Side-chain changes in a minibinder against a Brevundimonas BLUF protein

The target is a BLUF domain-containing protein from an unclassified Brevundimonas. The binding site covers a helical stretch of the target, together with nearby strand and loop residues.

The target sequence, which may be one domain of the protein, is: MLYRVLLVSETVGATGRTAASVAAILGVAEYNNRRDHVGAVLLFHEGQAAQMLEGARVDLDRLIERQSRDGRHSGLRVVDDRPISHRRVTEPMRLNRLSADAAAERLAGRRLDELSAPELESLLCCDELRASRAA

The starting design, a 79-residue minibinder, is: GFIEETLAEARAMSPKKRKRLFKEVRKFVKKNKLISEKDLKSSESVADIVKYAKKNEQAAFKVHGFVGMKMEELADEPD

The predicted pose of the binder on its target:
């Protein structure tokens, strides 16, 4: 049985603010998630991180436990956790990004942790927000 | 693209840190055989290594992640 989990946390220091920090996170996540058949989307915005994870119960629980001990963020909170019949995210790790205009439109001054679960899911599933890997 | 942002940050590092970054990335790539020895010999910068690593998606992810990690370590060191 597959599950979808939505998470929000507060980033520490430069995490999410520099390309180096994001690259380091994506590299490790890509490897681990590919091994564990986890689909994931990550988004950083103004000192917060949001994630959508899809996979088997055991793999997601292990991933979340590992993340709860990661010093690059704090206050990890499960916004939504439910069974699903089909995946929305097949990439082991996808990065979504908010431009200033998209943030103004979709957040209207709110922080990521102020969004409802459906609003957060909408941001994380939005293909138009996908960051290009290639230059 | 995202990789280009990382490379731009790398170019903004001090000359000493850029040389150390290249040395560490080259060592990592050689140890893990992420690009061919021919391509490694032709590489004069991190950007070259990143370019060659694009030939294999998994290699590209590993190289990009290692570059990010080392940049963070070097940023904590005095110039």
């Amino acid at each position: 049985m597959l599950y979808r989990v939505l998470l929000v946390s507060e980033t520490v220091g430069a995490t999410g603010r520099t390309a180096a920090s994001v690259a380091a996170i994506l590299g490790v996540a890509e490897y681990n998630n590919r091994r564990d058949h986890v689909g994931a989307v990550l988004l950083f915005h103004e000192g917060q991180a949001a994630q959508m994870l899809e996979g088997a119960r055991v793999d997601l629980d292990r991933l979340i436990e590992r993340q709860s001990r990661d010093g690059r963020h704090s206050g990890l909170r499960v916004v939504d956790d439910r069974p699903i019949s089909h995946r929305r995210v097949t990439e082991p790790m996808r990065l979504n990004r908010l431009s200033a205009d998209a943030a103004a439109e979709r957040l209207a001054g709110r922080r990521l942790d102020e969004l409802s679960a459906p609003e957060l899911e909408s941001l994380l599933c939005c293909d138009e927000l996908r960051a290009s890997r290639a230059a | 693209g995202f990789i280009e942002e990382t490379l731009a940050e790398a170019r903004a590092m001090s000359p000493k840190k850029r040389k150390r970054l290249f040395k560490e990335v080259r060592k990592f790539v050689k140890k893990n055989k992420l690009i061919s020895e021919k391509d490694l010999k032709s590489s004069e910068s991190v950007a070259d290594i990143v370019k060659y690593a694009k030939k294999n998606e998994q290699a590209a992810f590993k190289v990009h992640g290692f570059v990010g990690m080392k940049m963070e370590e070097l940023a904590d060191e005095p110039d």

All structures and outcomes described here are computed predictions, and none comes from an experiment.

The binder starts out meeting the target with its first and fifth helices. On helix 1, Phe2 lies against the target's Ala19, Val22, Ala23, Leu26 and Leu95, Glu5 forms a salt bridge with target Arg97, and Glu9 hydrogen-bonds to the backbone of target Ala19 and Ala20. Helix 5 contributes Phe61, His64, Met71 and Glu72. Every change below is made in the binder, and each candidate is built on the best design so far and compared with it.

What does Glu5→Asp + Glu72→Arg do? The candidate ranks about level with the start, which stays in place. The binder takes a different pose, in which position 5 loses its salt bridge to target Arg97 and position 72 leaves target Ala20 and Ser21. Neither new residue finds a steady partner, so the contacts do not explain why the ranking holds.

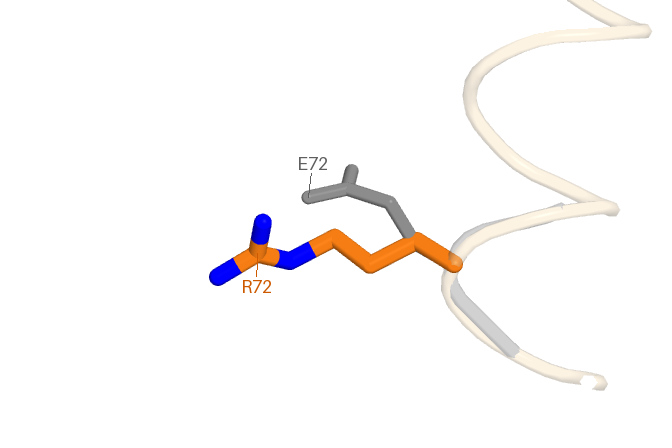
Glu72→Arg, with the old binder laid onto the new pose, the old side chain gray and the new one orange; target residues, blue in close-ups, are too distant to be drawn here. Here and below, any dashes link polar atoms that lie close in one sampled model; the text follows the consensus of the predictions, so the two can differ.

How does Ala60→Leu fare on helix 5? It ranks better and is carried forward. Alanine has no lasting contact, whereas leucine just reaches target Ala134, and binder Phe2 gains a backbone hydrogen bond with target Arg133. The longer side chain may help settle this target loop against the binder.

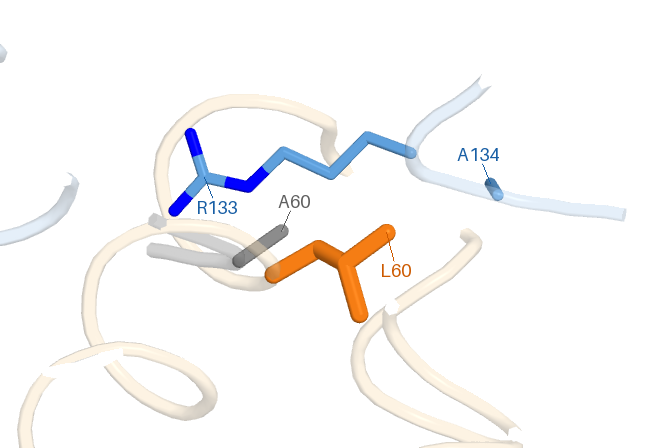
Ala60→Leu beside target Arg133 and Ala134.

What follows from Gly1→His + Gly68→Phe? Predicted binding is far weaker, and the pair is dropped. Gly1 lightly brushes target residues Ser132 to Ala135, and Gly68, on helix 5, grazes target Ala20, Ala23 and Ala24. With the rings in their place, the binder cannot be positioned reliably. Crowding is a plausible cause, though either change could be responsible.

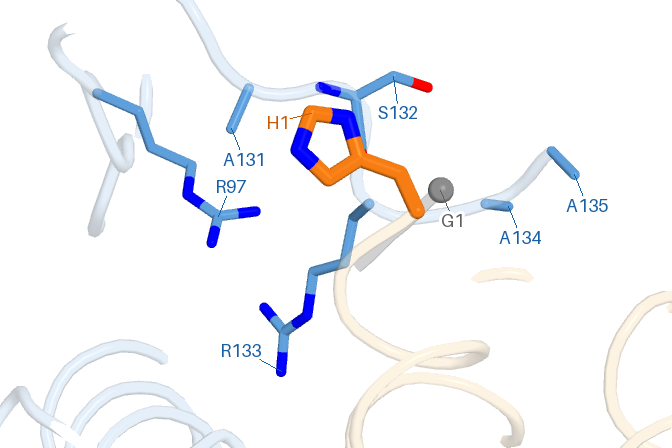
Gly1→His laid onto the earlier pose, near target Arg97 and Ala131 to Ala135.

And Phe2→Tyr + Glu9→Asp? This pair is computed to be unfavorable and is not kept. The pose shifts, and Tyr2 meets only target Ala19 and Ala20, giving up most of phenylalanine's hydrophobic patch. Asp9 loses glutamate's hydrogen bonds to the target backbone. The hydroxyl may suit the patch poorly, or the shorter acid may lack reach, but this candidate cannot separate the two.

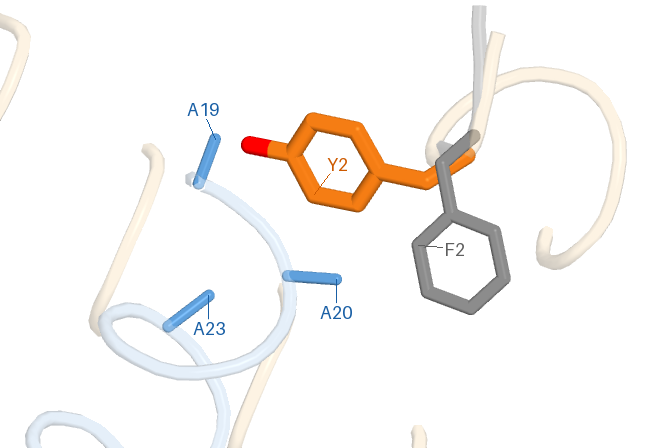
Phe2→Tyr with target Ala19, Ala20 and Ala23, the old binder laid onto the new pose.

Where does His64→Ile rank? It ranks about the same, so histidine stays. His64 rests against target Ala23 and hydrogen-bonds to target Arg133, while isoleucine only skims that alanine. Binder Phe2 and Ile3 lose their backbone hydrogen bonds to the target loop, but binder Gln58 and Phe61 gain contact with target Arg34 and Leu26, respectively. The gains and losses may cancel.

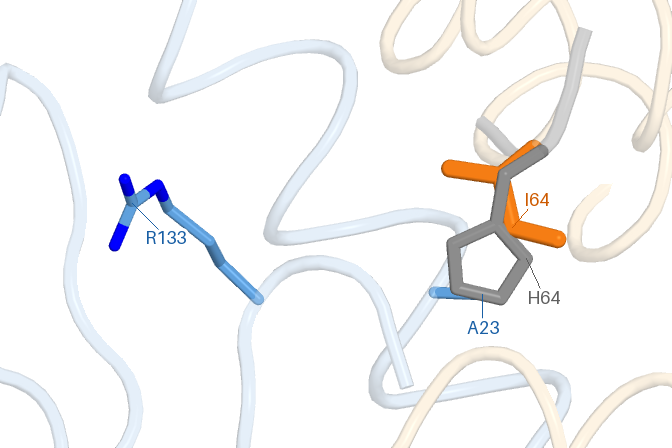
His64→Ile beside target Ala23 and Arg133.

What happens with Gly1→Leu + Gly68→Ile? The candidate ranks far worse and is set aside. The glycines' light contacts with the target loop and helix give way to a complex with no dependable arrangement. Aliphatic side chains fare as poorly as rings, suggesting that at least one position needs glycine's small size or backbone freedom.

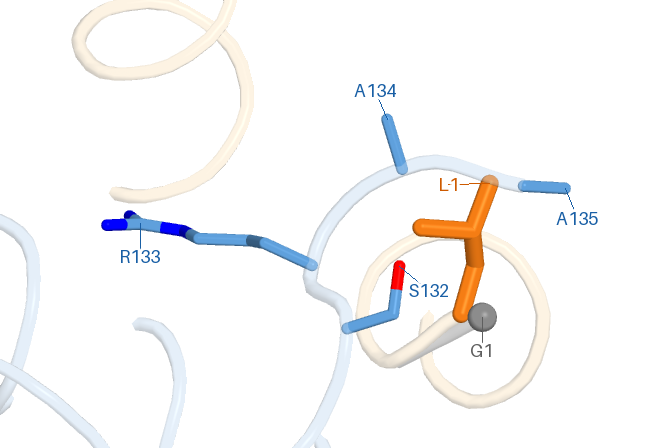
Gly1→Leu laid onto the earlier pose, near target Ser132 to Ala135.

What does Thr6→Leu do on helix 1? It is superior by the score and joins Leu60 in the best design so far. Threonine only grazes target Ala19 and Ala23, whereas leucine nestles against both and against target Ala20. These small methyl side chains form a nonpolar surface that leucine probably covers more fully. Elsewhere, binder Gln58 meets target Arg34, binder Phe61 meets target Leu26, and binder His64 hydrogen-bonds to the backbone of target Ala23. Binder Phe2 and Ile3 lose their backbone bonds to the target loop, so those appear dispensable.

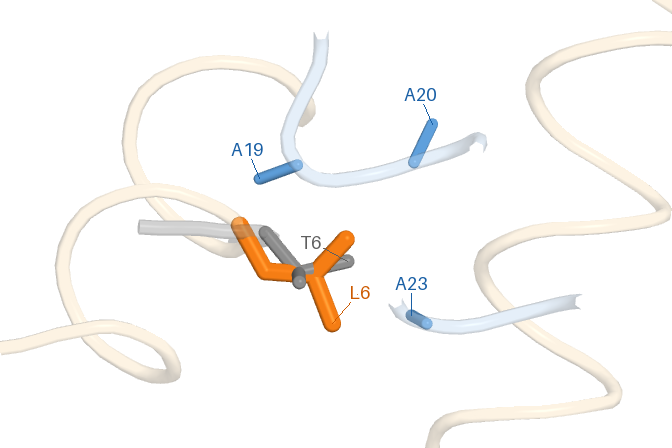
Thr6→Leu with target Ala19, Ala20 and Ala23.

How does Leu6→Phe + Lys55→Glu compare? It ranks worse, and neither change is kept. Phe6 retains target Ala19 and Ala23 but loses Ala20, perhaps because a flat ring fits the surface less well. Position 55, on helix 4, has no steady target contact with either residue, although its charge reversal could still contribute.

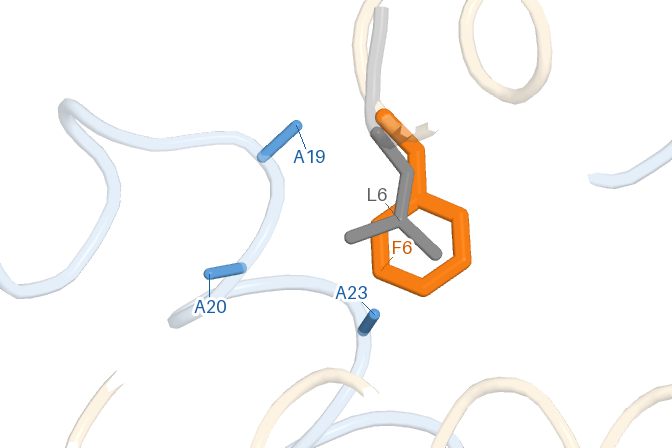
Leu6→Phe with target Ala19, Ala20 and Ala23.

What is the effect of Glu5→Arg? It is computed to be strongly unfavorable, so glutamate stays. The salt bridge to target Arg97 disappears, the new arginine finds no stable partner, and the pose changes. Since Glu5→Asp + Glu72→Arg loses the same bridge without a penalty, repulsion between positive charges is a likelier cause than the missing bridge alone.

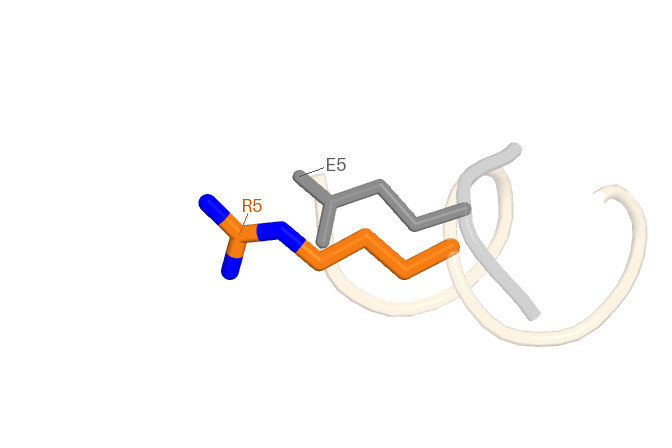
Glu5→Arg with the old binder laid onto the new pose and no target residue near enough to draw.

What about Leu6→Ser? Predicted binding is much weaker, and leucine is retained. Serine holds none of leucine's contacts with target Ala19, Ala20 and Ala23, and the binder sits differently. Together with the threonine comparison, this suggests that a small polar side chain serves the alanine surface poorly.

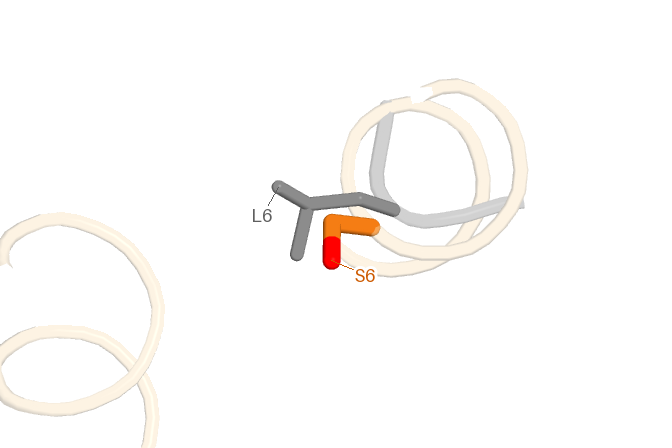
Leu6→Ser with the old binder laid onto the new pose and no target residue within drawing range.

Does Leu60→Tyr alter the ranking? It makes little difference, and leucine remains. A glancing contact with target Arg133 becomes glancing contacts with target Ser132 and Ala134, while binder His64 loses its hydrogen bond to target Ala23 and its contact with target Leu26. Position 60 seems loosely enough engaged to accept either large side chain.

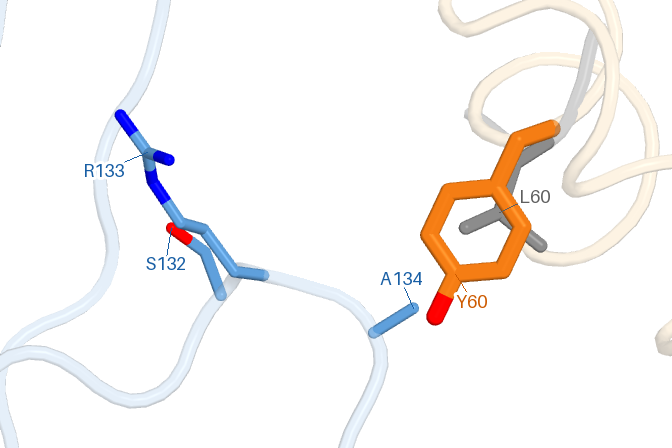
Leu60→Tyr beside target Ser132, Arg133 and Ala134.

How does His64→Leu + Met69→Lys turn out? It is computed to be favorable, and both changes enter the best design so far. Leu64 only brushes target Ala23 and Ala24, giving up histidine's hydrogen bond and closer contact with target Ala23 and Leu26. Position 69 grazes target Ala24 before and after, and binder Glu72 gains contact with target Ala20. These contacts do not readily explain the gain, and neither change can be credited alone.

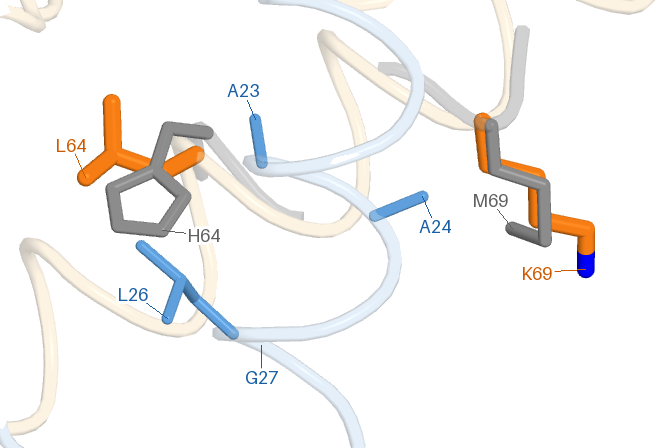
His64→Leu + Met69→Lys with target Ala23, Ala24, Leu26 and Gly27.

What comes of Gln58→Ala + Glu72→Met? Predicted binding is essentially unchanged, and the pair is not adopted. Ala58 still lies against target Arg34, Met72 keeps glutamate's contacts with target Ala20 and Ser21, and binder Lys62 picks up target Tyr31. Neither original polar group appears essential.

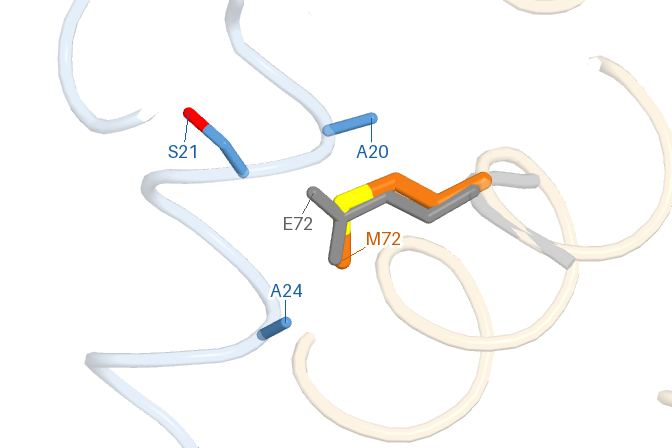
Glu72→Met with target Ala20, Ser21 and Ala24.

And Gln58→Ser? The result is a near tie, so glutamine stays. Its contact with target Arg34 is replaced by serine's faint ones with target Glu30 and Arg34. As with alanine, a shorter side chain seems to cost little here.

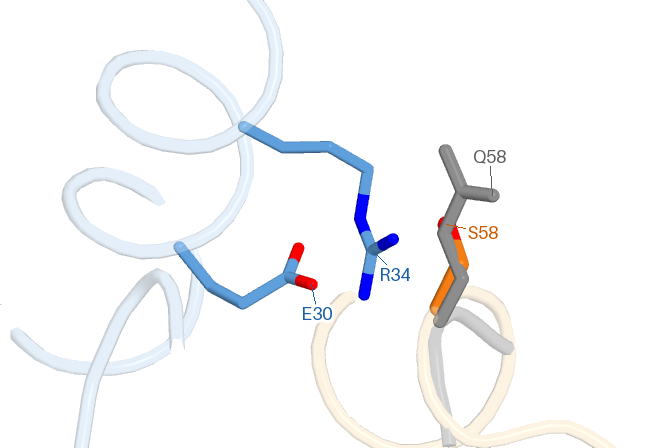
Gln58→Ser beside target Glu30 and Arg34.

Where does Ile3→Val stand? It is level with the best design so far and is not carried forward. Neither residue makes a persistent target contact from this helix 1 position, which probably explains why trimming a carbon matters so little.

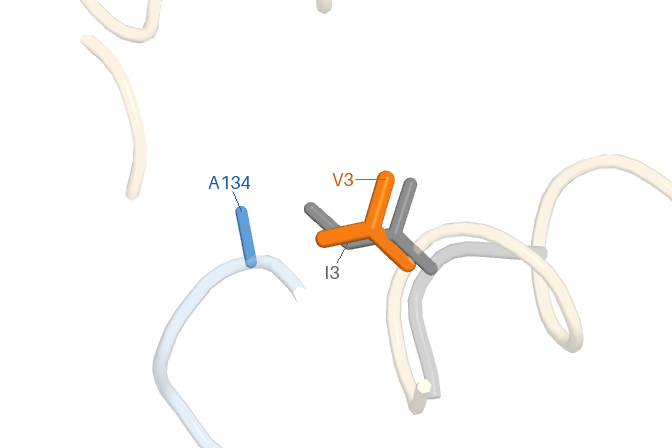
Ile3→Val with target Ala134.

What does Glu9→Phe do? It is inferior by the score, and glutamate is kept. Glu9 lies against target Thr18 and Ala19 and hydrogen-bonds to the backbone of target Ala19 and Ala20, whereas phenylalanine merely skims Ala19. Binder Leu6 also loses target Ala20, though binder Glu5 gains target Ala19. Backbone NH groups at the start of a helix are good partners for a carboxylate, and the ring's inability to replace those bonds likely accounts for the decline.

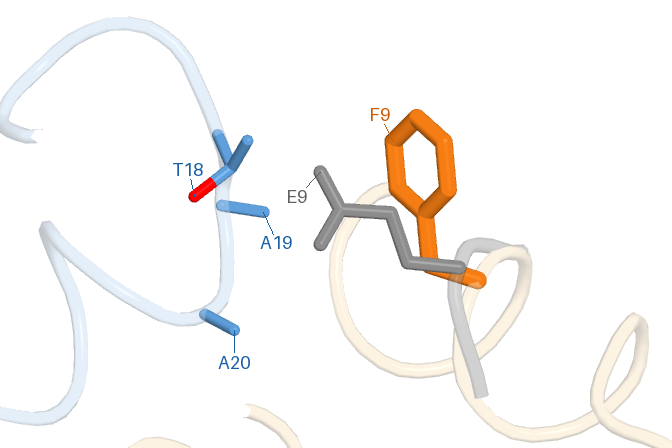
Glu9→Phe with target Thr18, Ala19 and Ala20.

How does Glu5→Asp fare on its own? It ranks about the same, leaving glutamate in place. Aspartate preserves the salt bridge with target Arg97 in this design. Set beside the arginine result, this suggests that charge matters more than length at position 5.

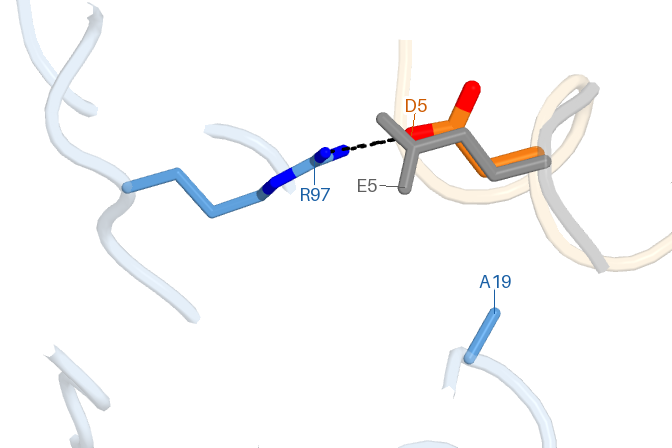
Glu5→Asp with target Ala19 and Arg97.

The best design overall carries Thr6→Leu + Ala60→Leu + His64→Leu + Met69→Lys. It ranks far better than the start, and its interface is predicted with confidence.

Its sequence is: GFIEELLAEARAMSPKKRKRLFKEVRKFVKKNKLISEKDLKSSESVADIVKYAKKNEQALFKVLGFVGKKMEELADEPD

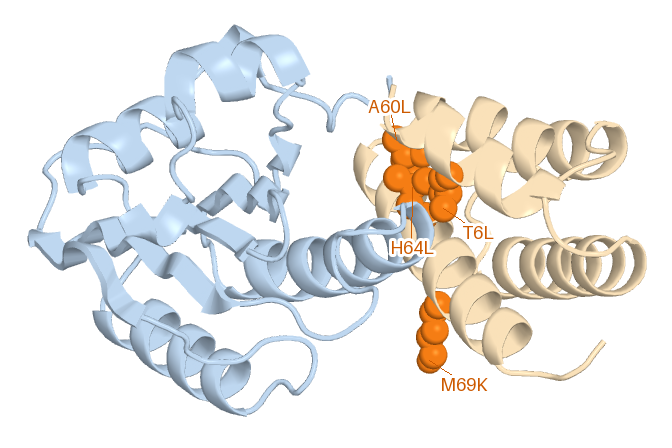
The whole final complex, with the target pale blue, the binder pale orange and the side chains that differ from the start as orange spheres.

What does this target want from a binder? The predictions favor nonpolar cover for its alanine-rich helix, with acidic residues alongside. On binder helix 1, Phe2 spans the patch around target Val22, Leu26 and Leu95, and leucine at position 6 covers target Ala19, Ala20 and Ala23. Either acid at position 5 can pair with target Arg97, while glutamate at position 9 bonds to the backbone at the start of the target helix.

On binder helix 5, Phe61 meets target Leu26, Glu30 and Met93, and Met71 meets target Ala20, though neither binder residue is varied. The predictions favor leucine over alanine at position 60, with tyrosine about as good, and they favor Leu64 and Lys69 as a pair. Positions 3, 58 and 72 tolerate the replacements tried. The changes to avoid, by these predictions, are a positive charge at 5, a small polar residue at 6, phenylalanine at 9, and bulky residues at 1 and 68 together. Tyr2 with Asp9 and Phe6 with Glu55 are also disfavored, each as a pair.